Antibody Fv design against a Clr5 domain-containing protein

The target was a Clr5 domain-containing protein from Dactylonectria estremocensis.

Target sequence: MPRPVINISHLRQEITILYEDELTIQSIIESLSSDYGIGIGRSTLYRNLKEWGLSRQVKTTTSPALRDRIKQMFFQDCLKDKLILRRLQDEGYTISIAGLRKIRKEHGMFRR

Starting Fv, with each chain numbered sequentially: VH: EVQLQQSGPELVKPGASVKVSCKASGYTFKYGRLYWVKQNHGESLEWIAYINLLPGKAFYNQKFQGKATVTLDKSSSTAFMHLNSLTSEDSAVYYCARLTMLGSFWGQGTLVTVSA VL: QAVVTQESALTTSPGETVTLTCRSSTGAAMTVFLVNWVQEKPDHLFSGLIGVMNNRAPGVPARFSGSLTGDKAVLTITGAQTEDEAIYFCALQYGRNLVFGGGTKLTVL

Folding the sequences together gives this model.
Amino acid sequence: MPRPVINISHLRQEITILYEDELTIQSIIESLSSDYGIGIGRSTLYRNLKEWGLSRQVKTTTSPALRDRIKQMFFQDCLKDKLILRRLQDEGYTISIAGLRKIRKEHGMFRR
Amino acid sequence: EVQLQQSGPELVKPGASVKVSCKASGYTFKYGRLYWVKQNHGESLEWIAYINLLPGKAFYNQKFQGKATVTLDKSSSTAFMHLNSLTSEDSAVYYCARLTMLGSFWGQGTLVTVSA
Amino acid sequence: QAVVTQESALTTSPGETVTLTCRSSTGAAMTVFLVNWVQEKPDHLFSGLIGVMNNRAPGVPARFSGSLTGDKAVLTITGAQTEDEAIYFCALQYGRNLVFGGGTKLTVL
Repeated sequence: MPRPVINISHLRQEITILYEDELTIQSIIESLSSDYGIGIGRSTLYRNLKEWGLSRQVKTTTSPALRDRIKQMFFQDCLKDKLILRRLQDEGYTISIAGLRKIRKEHGMFRR
Repeated sequence: EVQLQQSGPELVKPGASVKVSCKASGYTFKYGRLYWVKQNHGESLEWIAYINLLPGKAFYNQKFQGKATVTLDKSSSTAFMHLNSLTSEDSAVYYCARLTMLGSFWGQGTLVTVSA
Repeated sequence: QAVVTQESALTTSPGETVTLTCRSSTGAAMTVFLVNWVQEKPDHLFSGLIGVMNNRAPGVPARFSGSLTGDKAVLTITGAQTEDEAIYFCALQYGRNLVFGGGTKLTVL
């Protein structure tokens, strides 16, 4: 069952400031829960950030720095895609699991 | 129950510095915003700064830029505010506070007296 | 810089309903702010009354309520009691700023 849609537009200014203060996505979610009692998922927050023009999704998917960060997490830290995705999102990248897998495939990142 | 316990009063001379501490208990000291507030003579209140507990970065009221520095020690669940180059105008009660949907939680205040 | 204005003093009697108001000098609608109400009792004892989402803090008597009307935030005490004698501050959060009103001294005779 999909989660009910939660209207957070009244907190747009607060969420914008938290994003501009460079909190990770996880820290924003936890701060909304802790300070405002608002439980939202990452997809809901990403959707609102995109709607407000704060998402960097398009710009970051082509970056050599993003590719190298993924390589480090995949080969050196031996993280599974789920954890790689979470860490990238916490670092401010807007990327889907499909986007992550596409980058890995395009750059030959696979395990034996 | 959320509690913020501040360090005791300070009596210092002009030009000196002080460091006020604010120890949190009764909640996880990991997320959210902590404010520092000055209560002037005559009861007025001014925000000085806030710090987002994660990543631990502080943001300042322009009036206090260069005067105050806010830091964290996460291992002790304690925030600090350092005030430099003190003058008599810095004599005040200083509070740490956390504002939430459940109201605000305030430290007991730290009296700083700057006297020649 | 926005100034937040409150009544400097109000006098009421036990059992009466009293309203305290808070507004921004810019005339902005109060809905653009996150509003908090705080009570200061003697010896600099601050207690949060109404949180940033207009919620009453735990343990605060039901006679305290907050509301927003146009350019004003309103704290209402329905059936004031002698222990409600205090100074009441509103705090308006906008962006990174937190601006306090000058406080209202409430006397309950």

Every structure and binding outcome below is a model's in silico prediction, not a measurement.

The first step was H:L99F in CDR-H3 (H: and L: mark the binder's heavy and light chains; unprefixed residues are the target's). The leucine only grazed D35. Predicted binding was essentially unchanged, and the starting design remained the parent, the best design so far. The phenylalanine found no lasting contact, although L:L34 picked up E14 and L:M53 picked up L11.

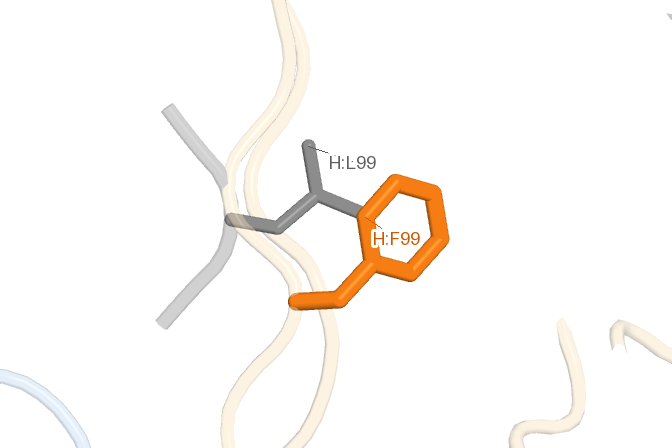
H:L99F has no target residue near enough to draw; close-ups show the old side chain in gray, the new in orange and target residues in blue. Here and below, any dashes link polar atoms that lie close in one sampled model; the text follows the consensus of the predictions, so the two can differ.

L:V52I lengthened a CDR-L2 valine that rested against Y36. The variant scored level with the parent and was dropped. Isoleucine lay against the same tyrosine, and its extra carbon apparently added nothing.

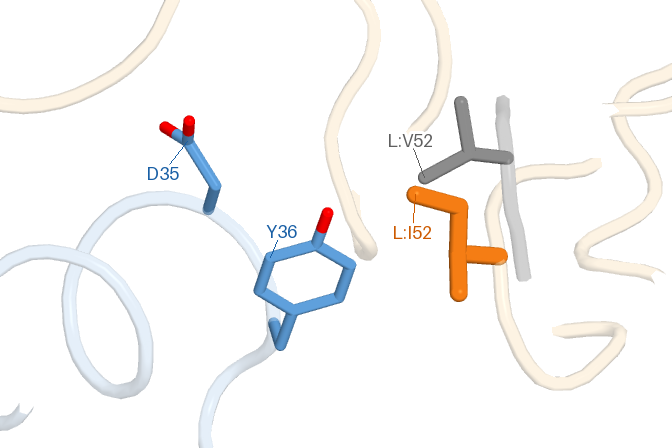
L:V52I beside target D35 and Y36.

In CDR-H2, H:N52H replaced an asparagine that hydrogen-bonded to D21 and leaned on L23. This mutation was predicted to strengthen binding and was carried forward. Histidine kept both interactions and also packed against D21, while H:Y31 lost touch with S27. The ring probably suited this spot by combining a hydrogen-bond donor with a broader surface.

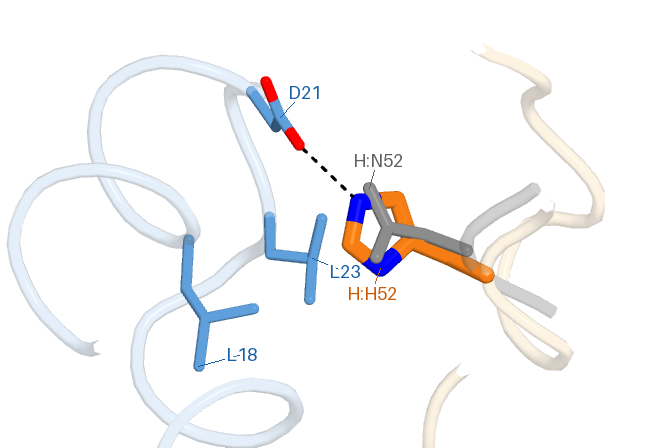
H:N52H near target L18, D21 and L23.

H:L99F was then tried on the new parent, where the leucine had no persistent target contact. It outperformed the parent in silico and was kept. The phenylalanine merely brushed D35 and Y36, which hardly explained the gain. Given the first step, its effect may have depended on H:H52 or on variation between predictions.

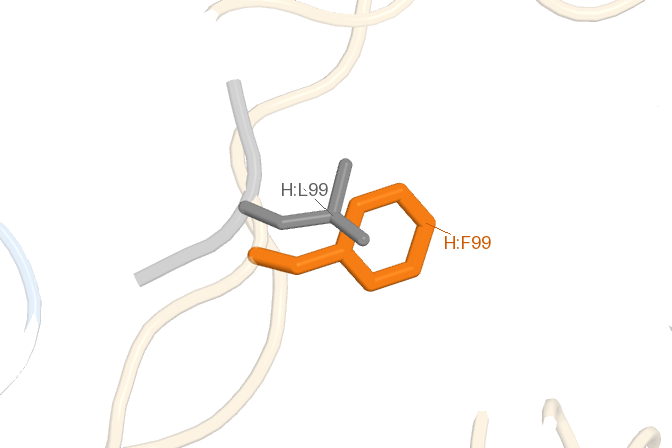
H:L99F, with no target residue within drawing range.

H:Y50F removed the hydroxyl from a CDR-H2 tyrosine that hydrogen-bonded to D21 and packed against it. The variant scored below the parent and was discarded. Phenylalanine scarcely reached D21, and a contact gained between H:M101 and G37 did not compensate. The hydroxyl's bond to the aspartate was the likely missing piece.

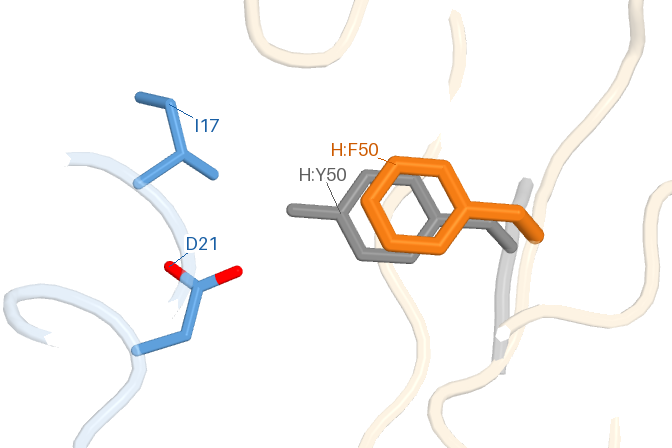
H:Y50F with target I17 and D21.

Next came H:M101Q in CDR-H3, where methionine made a main-chain hydrogen bond with the D35 backbone and lay against Y36. Predicted binding improved, and this became the parent. Glutamine preserved both contacts and reached G37, while L:M53 gained L11. Later models of the parent also showed it hydrogen-bonding to the Y36 and G37 backbone, suggesting that an amide suited the polar groups at this helix end.

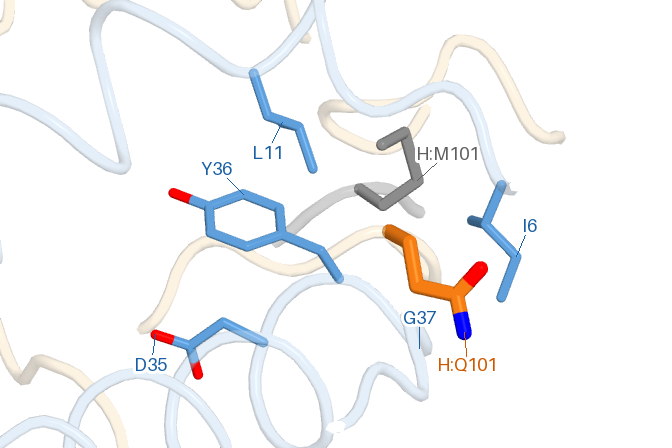
H:M101Q among target I6, L11, D35, Y36 and G37.

H:Y50R put arginine in place of the tyrosine bonded to and packed against D21. It underperformed badly in silico and was rejected. The model could not place the binder with confidence, so no new contacts could be read. A positive charge near an aspartate was evidently not enough; together with H:Y50F, this pointed to a need for tyrosine's precisely held hydroxyl.

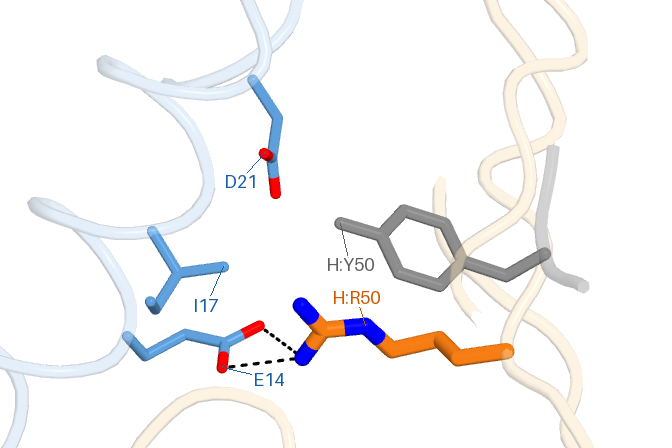
H:Y50R alongside target E14, I17 and D21.

H:R33K altered a CDR-H1 arginine that formed a salt bridge with E14 and bonded to D35 through its backbone. The lysine variant scored above the parent and replaced it. Both interactions persisted, so the contacts did not account for the gain. The slimmer cation may simply have fitted more easily.

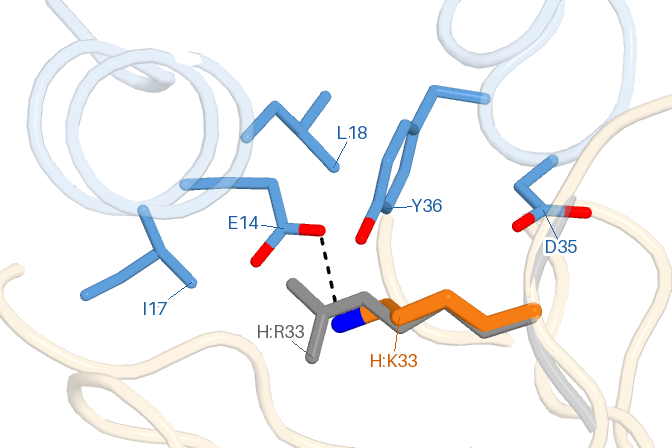
H:R33K with target E14, I17, L18, D35 and Y36.

In CDR-H3, H:R98L exchanged an arginine that paired with D35 and hydrogen-bonded to the side chain and backbone of S34. The mutation was predicted to impair binding severely and was not kept. No reliable binding arrangement emerged. Leucine offers neither charge nor side-chain donors, so it probably removed an anchor on this polar patch.

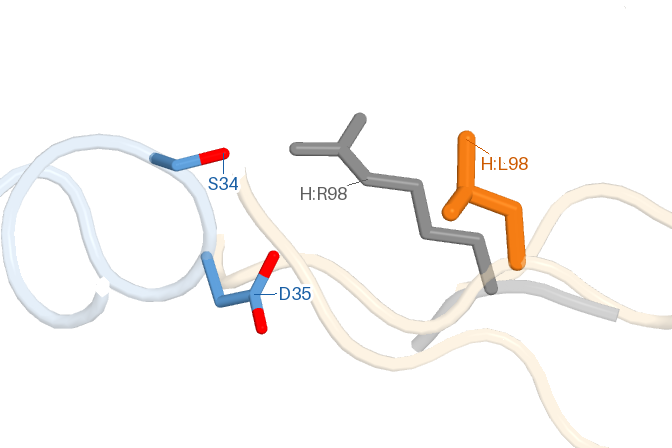
H:R98L laid onto the parent's pose, beside target S34 and D35.

L:G95Q added a side chain to a CDR-L3 glycine that skimmed Q13 and I17. The variant performed about like the parent, which stayed. Glutamine settled against I17, while the backbone bond from H:G32 to S31 disappeared, with no evident net benefit.

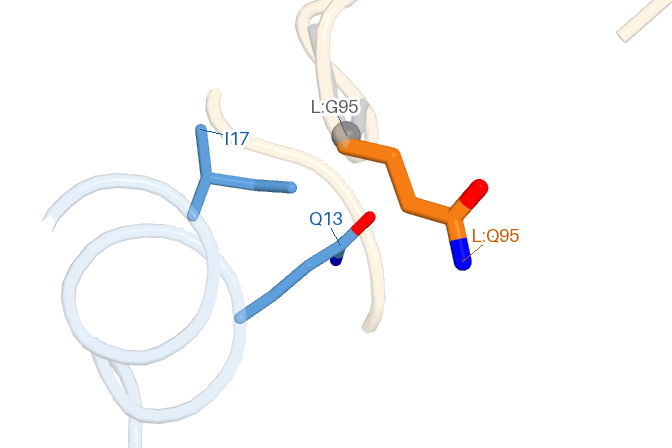
L:G95Q next to target Q13 and I17.

L:G95S tried a smaller side chain at the same glycine, on the fringe of Q13 and I17. Predicted binding again held steady, and glycine was retained. Serine touched those residues just as lightly, suggesting a tolerant position that contributed little.

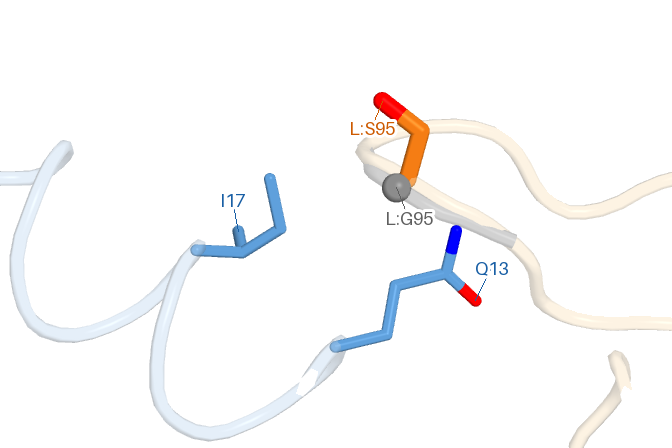
L:G95S next to target Q13 and I17.

The neighbouring mutation, L:Y94F, took the hydroxyl from a tyrosine that hydrogen-bonded to Q13 and rested on it. It scored on a par with the parent and was set aside. Phenylalanine lost the bond and most of the contact. Unlike the bond from H:Y50 to a charged partner, this one to a neutral amide seemed dispensable.

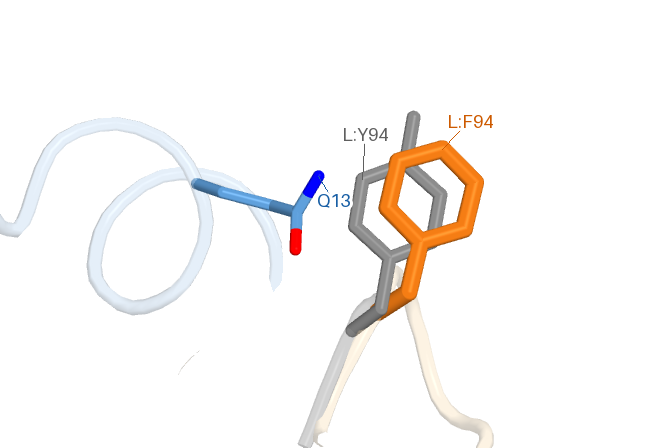
L:Y94F with target Q13.

H:Q101P replaced the glutamine that packed against Y36 and hydrogen-bonded to the backbone of D35, Y36 and G37. Predicted binding weakened sharply, so glutamine stayed. Proline still lay against those residues but formed no hydrogen bonds, and H:T100 lost D35. Proline lacks the backbone NH that methionine and glutamine share and also restricts the loop, either of which could have broken the main-chain pairing.

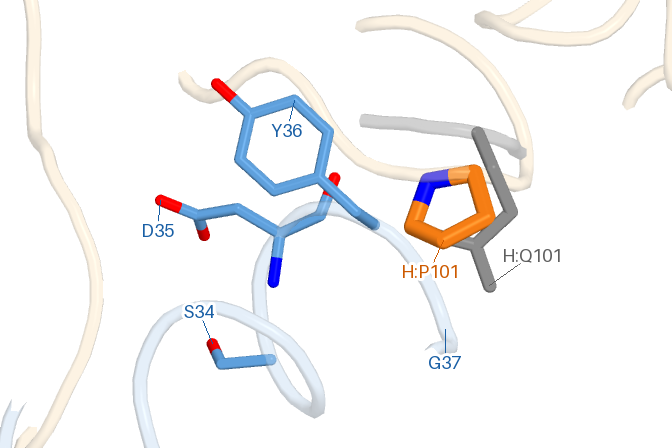
H:Q101P facing target S34, D35, Y36 and G37.

L:R96N changed a CDR-L3 arginine that lay across I17 and formed a salt bridge with D21. The variant underperformed the parent in silico and was dropped. Asparagine kept I17 but lost the bridge, the likeliest cause. Elsewhere H:Y50 gained packing against D21, while bonds from H:G32 to S31 and from H:Q101 to Y36 and G37 vanished.

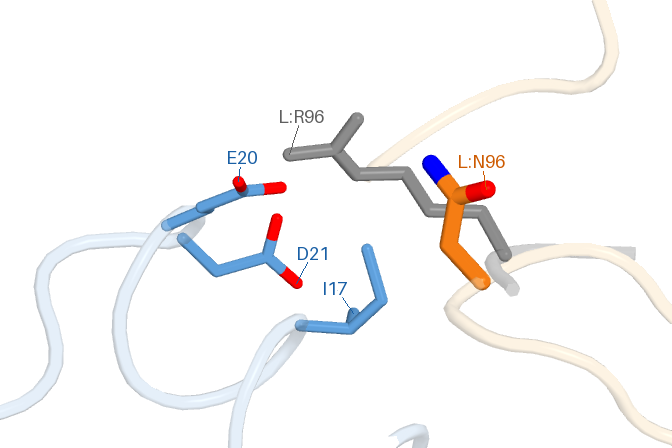
L:R96N near target I17, E20 and D21.

In CDR-L1, L:L34Q made a polar residue of a leucine nestled against L11, E14 and Y36. The prediction hardly moved, and the parent stood. Glutamine held L11 and Y36 and traded E14 for a hydrogen bond to the H10 backbone, while H:G32 lost its bond to S31. These changes may have roughly cancelled.

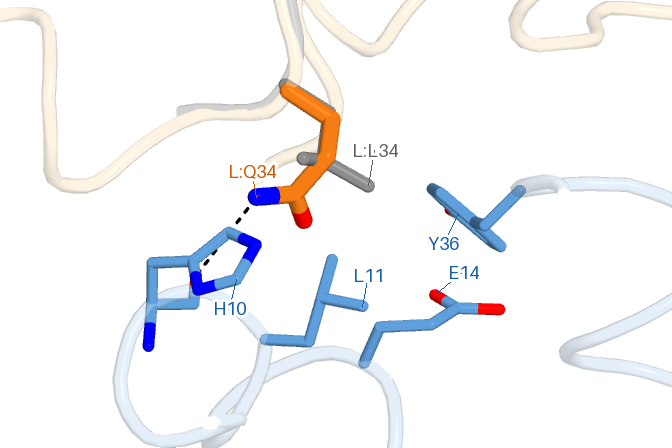
L:L34Q among target H10, L11, E14 and Y36.

L:R96A cut the arginine spanning I17 and D21 down to a methyl group. It was predicted to weaken binding and was discarded. Alanine still touched I17 and H:Y50 packed against D21, but the salt bridge was gone, as were the L:L34 contact with E14 and the H:Q101 bonds to Y36 and G37. As with asparagine, touching I17 apparently could not replace the charge pair.

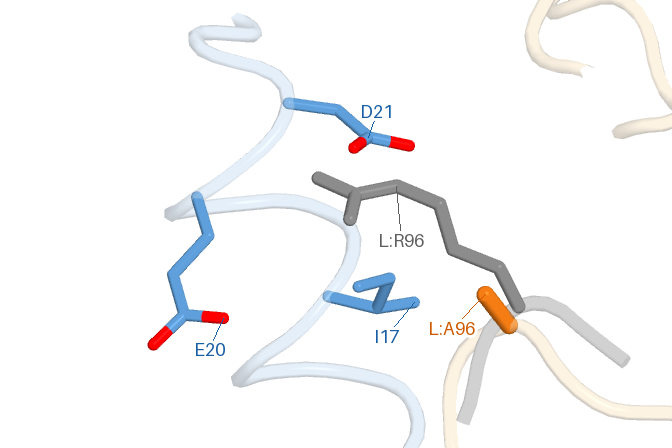
L:R96A near target I17, E20 and D21.

H:G32V introduced a branched side chain at a CDR-H1 glycine whose backbone bonded to S31. The result scored below the parent, which was retained. Valine made no lasting contact, the backbone bonds of H:Y31 to S34 and H:K33 to D35 were lost, and H:P55 left L23. Added packing against S27, D21 and D35 did not make up for this. Since the S31 bond had also disappeared in neutral steps, a wider shift of the loop was the more plausible cause.

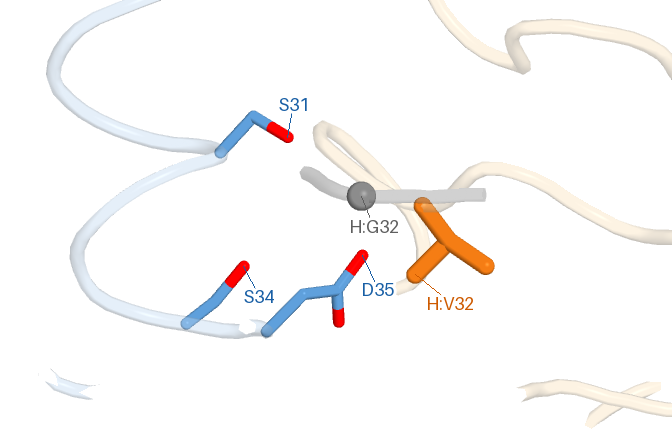
H:G32V beside target S31, S34 and D35.

H:Y31V shrank the adjacent tyrosine, which rested on E30 and bonded to S34 through its backbone. The variant matched the parent in silico and was not adopted. Valine still met E30, though the bonds to S34 and from H:G32 to S31 dropped out. The aromatic ring seemed unnecessary here.

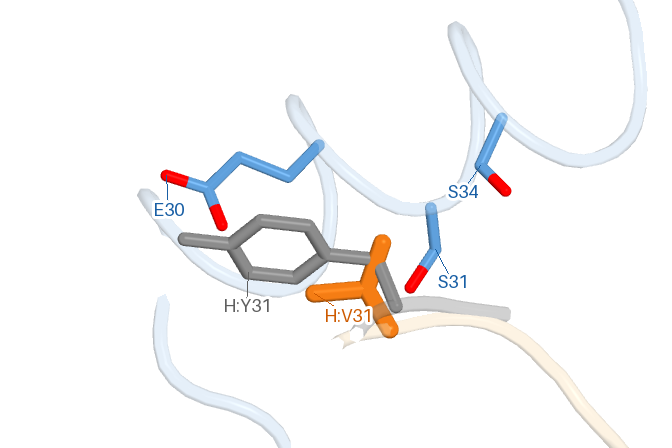
H:Y31V with target E30, S31 and S34.

The best design overall carried H:R33K, H:N52H, H:L99F and H:M101Q, with the light chain unchanged. It scored far above the starting Fv, and its interface was predicted with confidence.

Final sequence: VH: EVQLQQSGPELVKPGASVKVSCKASGYTFKYGKLYWVKQNHGESLEWIAYIHLLPGKAFYNQKFQGKATVTLDKSSSTAFMHLNSLTSEDSAVYYCARFTQLGSFWGQGTLVTVSA VL: QAVVTQESALTTSPGETVTLTCRSSTGAAMTVFLVNWVQEKPDHLFSGLIGVMNNRAPGVPARFSGSLTGDKAVLTITGAQTEDEAIYFCALQYGRNLVFGGGTKLTVL

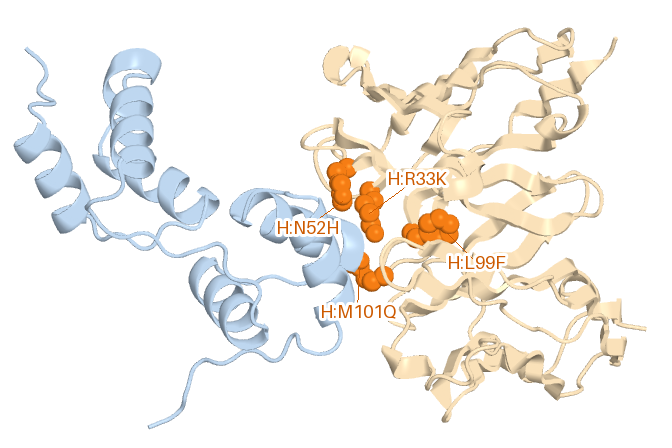
The final complex, with the target in pale blue, the binder in pale orange and the mutated side chains as orange spheres.

The predictions favored a binder that met the target's helical acidic residues with well-placed donors and positive charges. At D21 that meant the hydroxyl of H:Y50, a histidine at H:52 that also covered L23, and the charge of L:R96. At E14, lysine was preferred to arginine at H:33. The helix end from S34 to G37 called for arginine at H:98 and a residue at H:101 able to pair backbone to backbone, with glutamine the best tried. Glycine was favored over valine at H:32, and phenylalanine at H:99 helped in one background for unclear reasons.

The mutations tried at H:31, L:34, L:52, L:94 and L:95 made little predicted difference. The changes the predictions argued against were removing the charge at H:98 or L:96, replacing the tyrosine at H:50 even with a cation, adding branched bulk at H:32, and placing proline at H:101.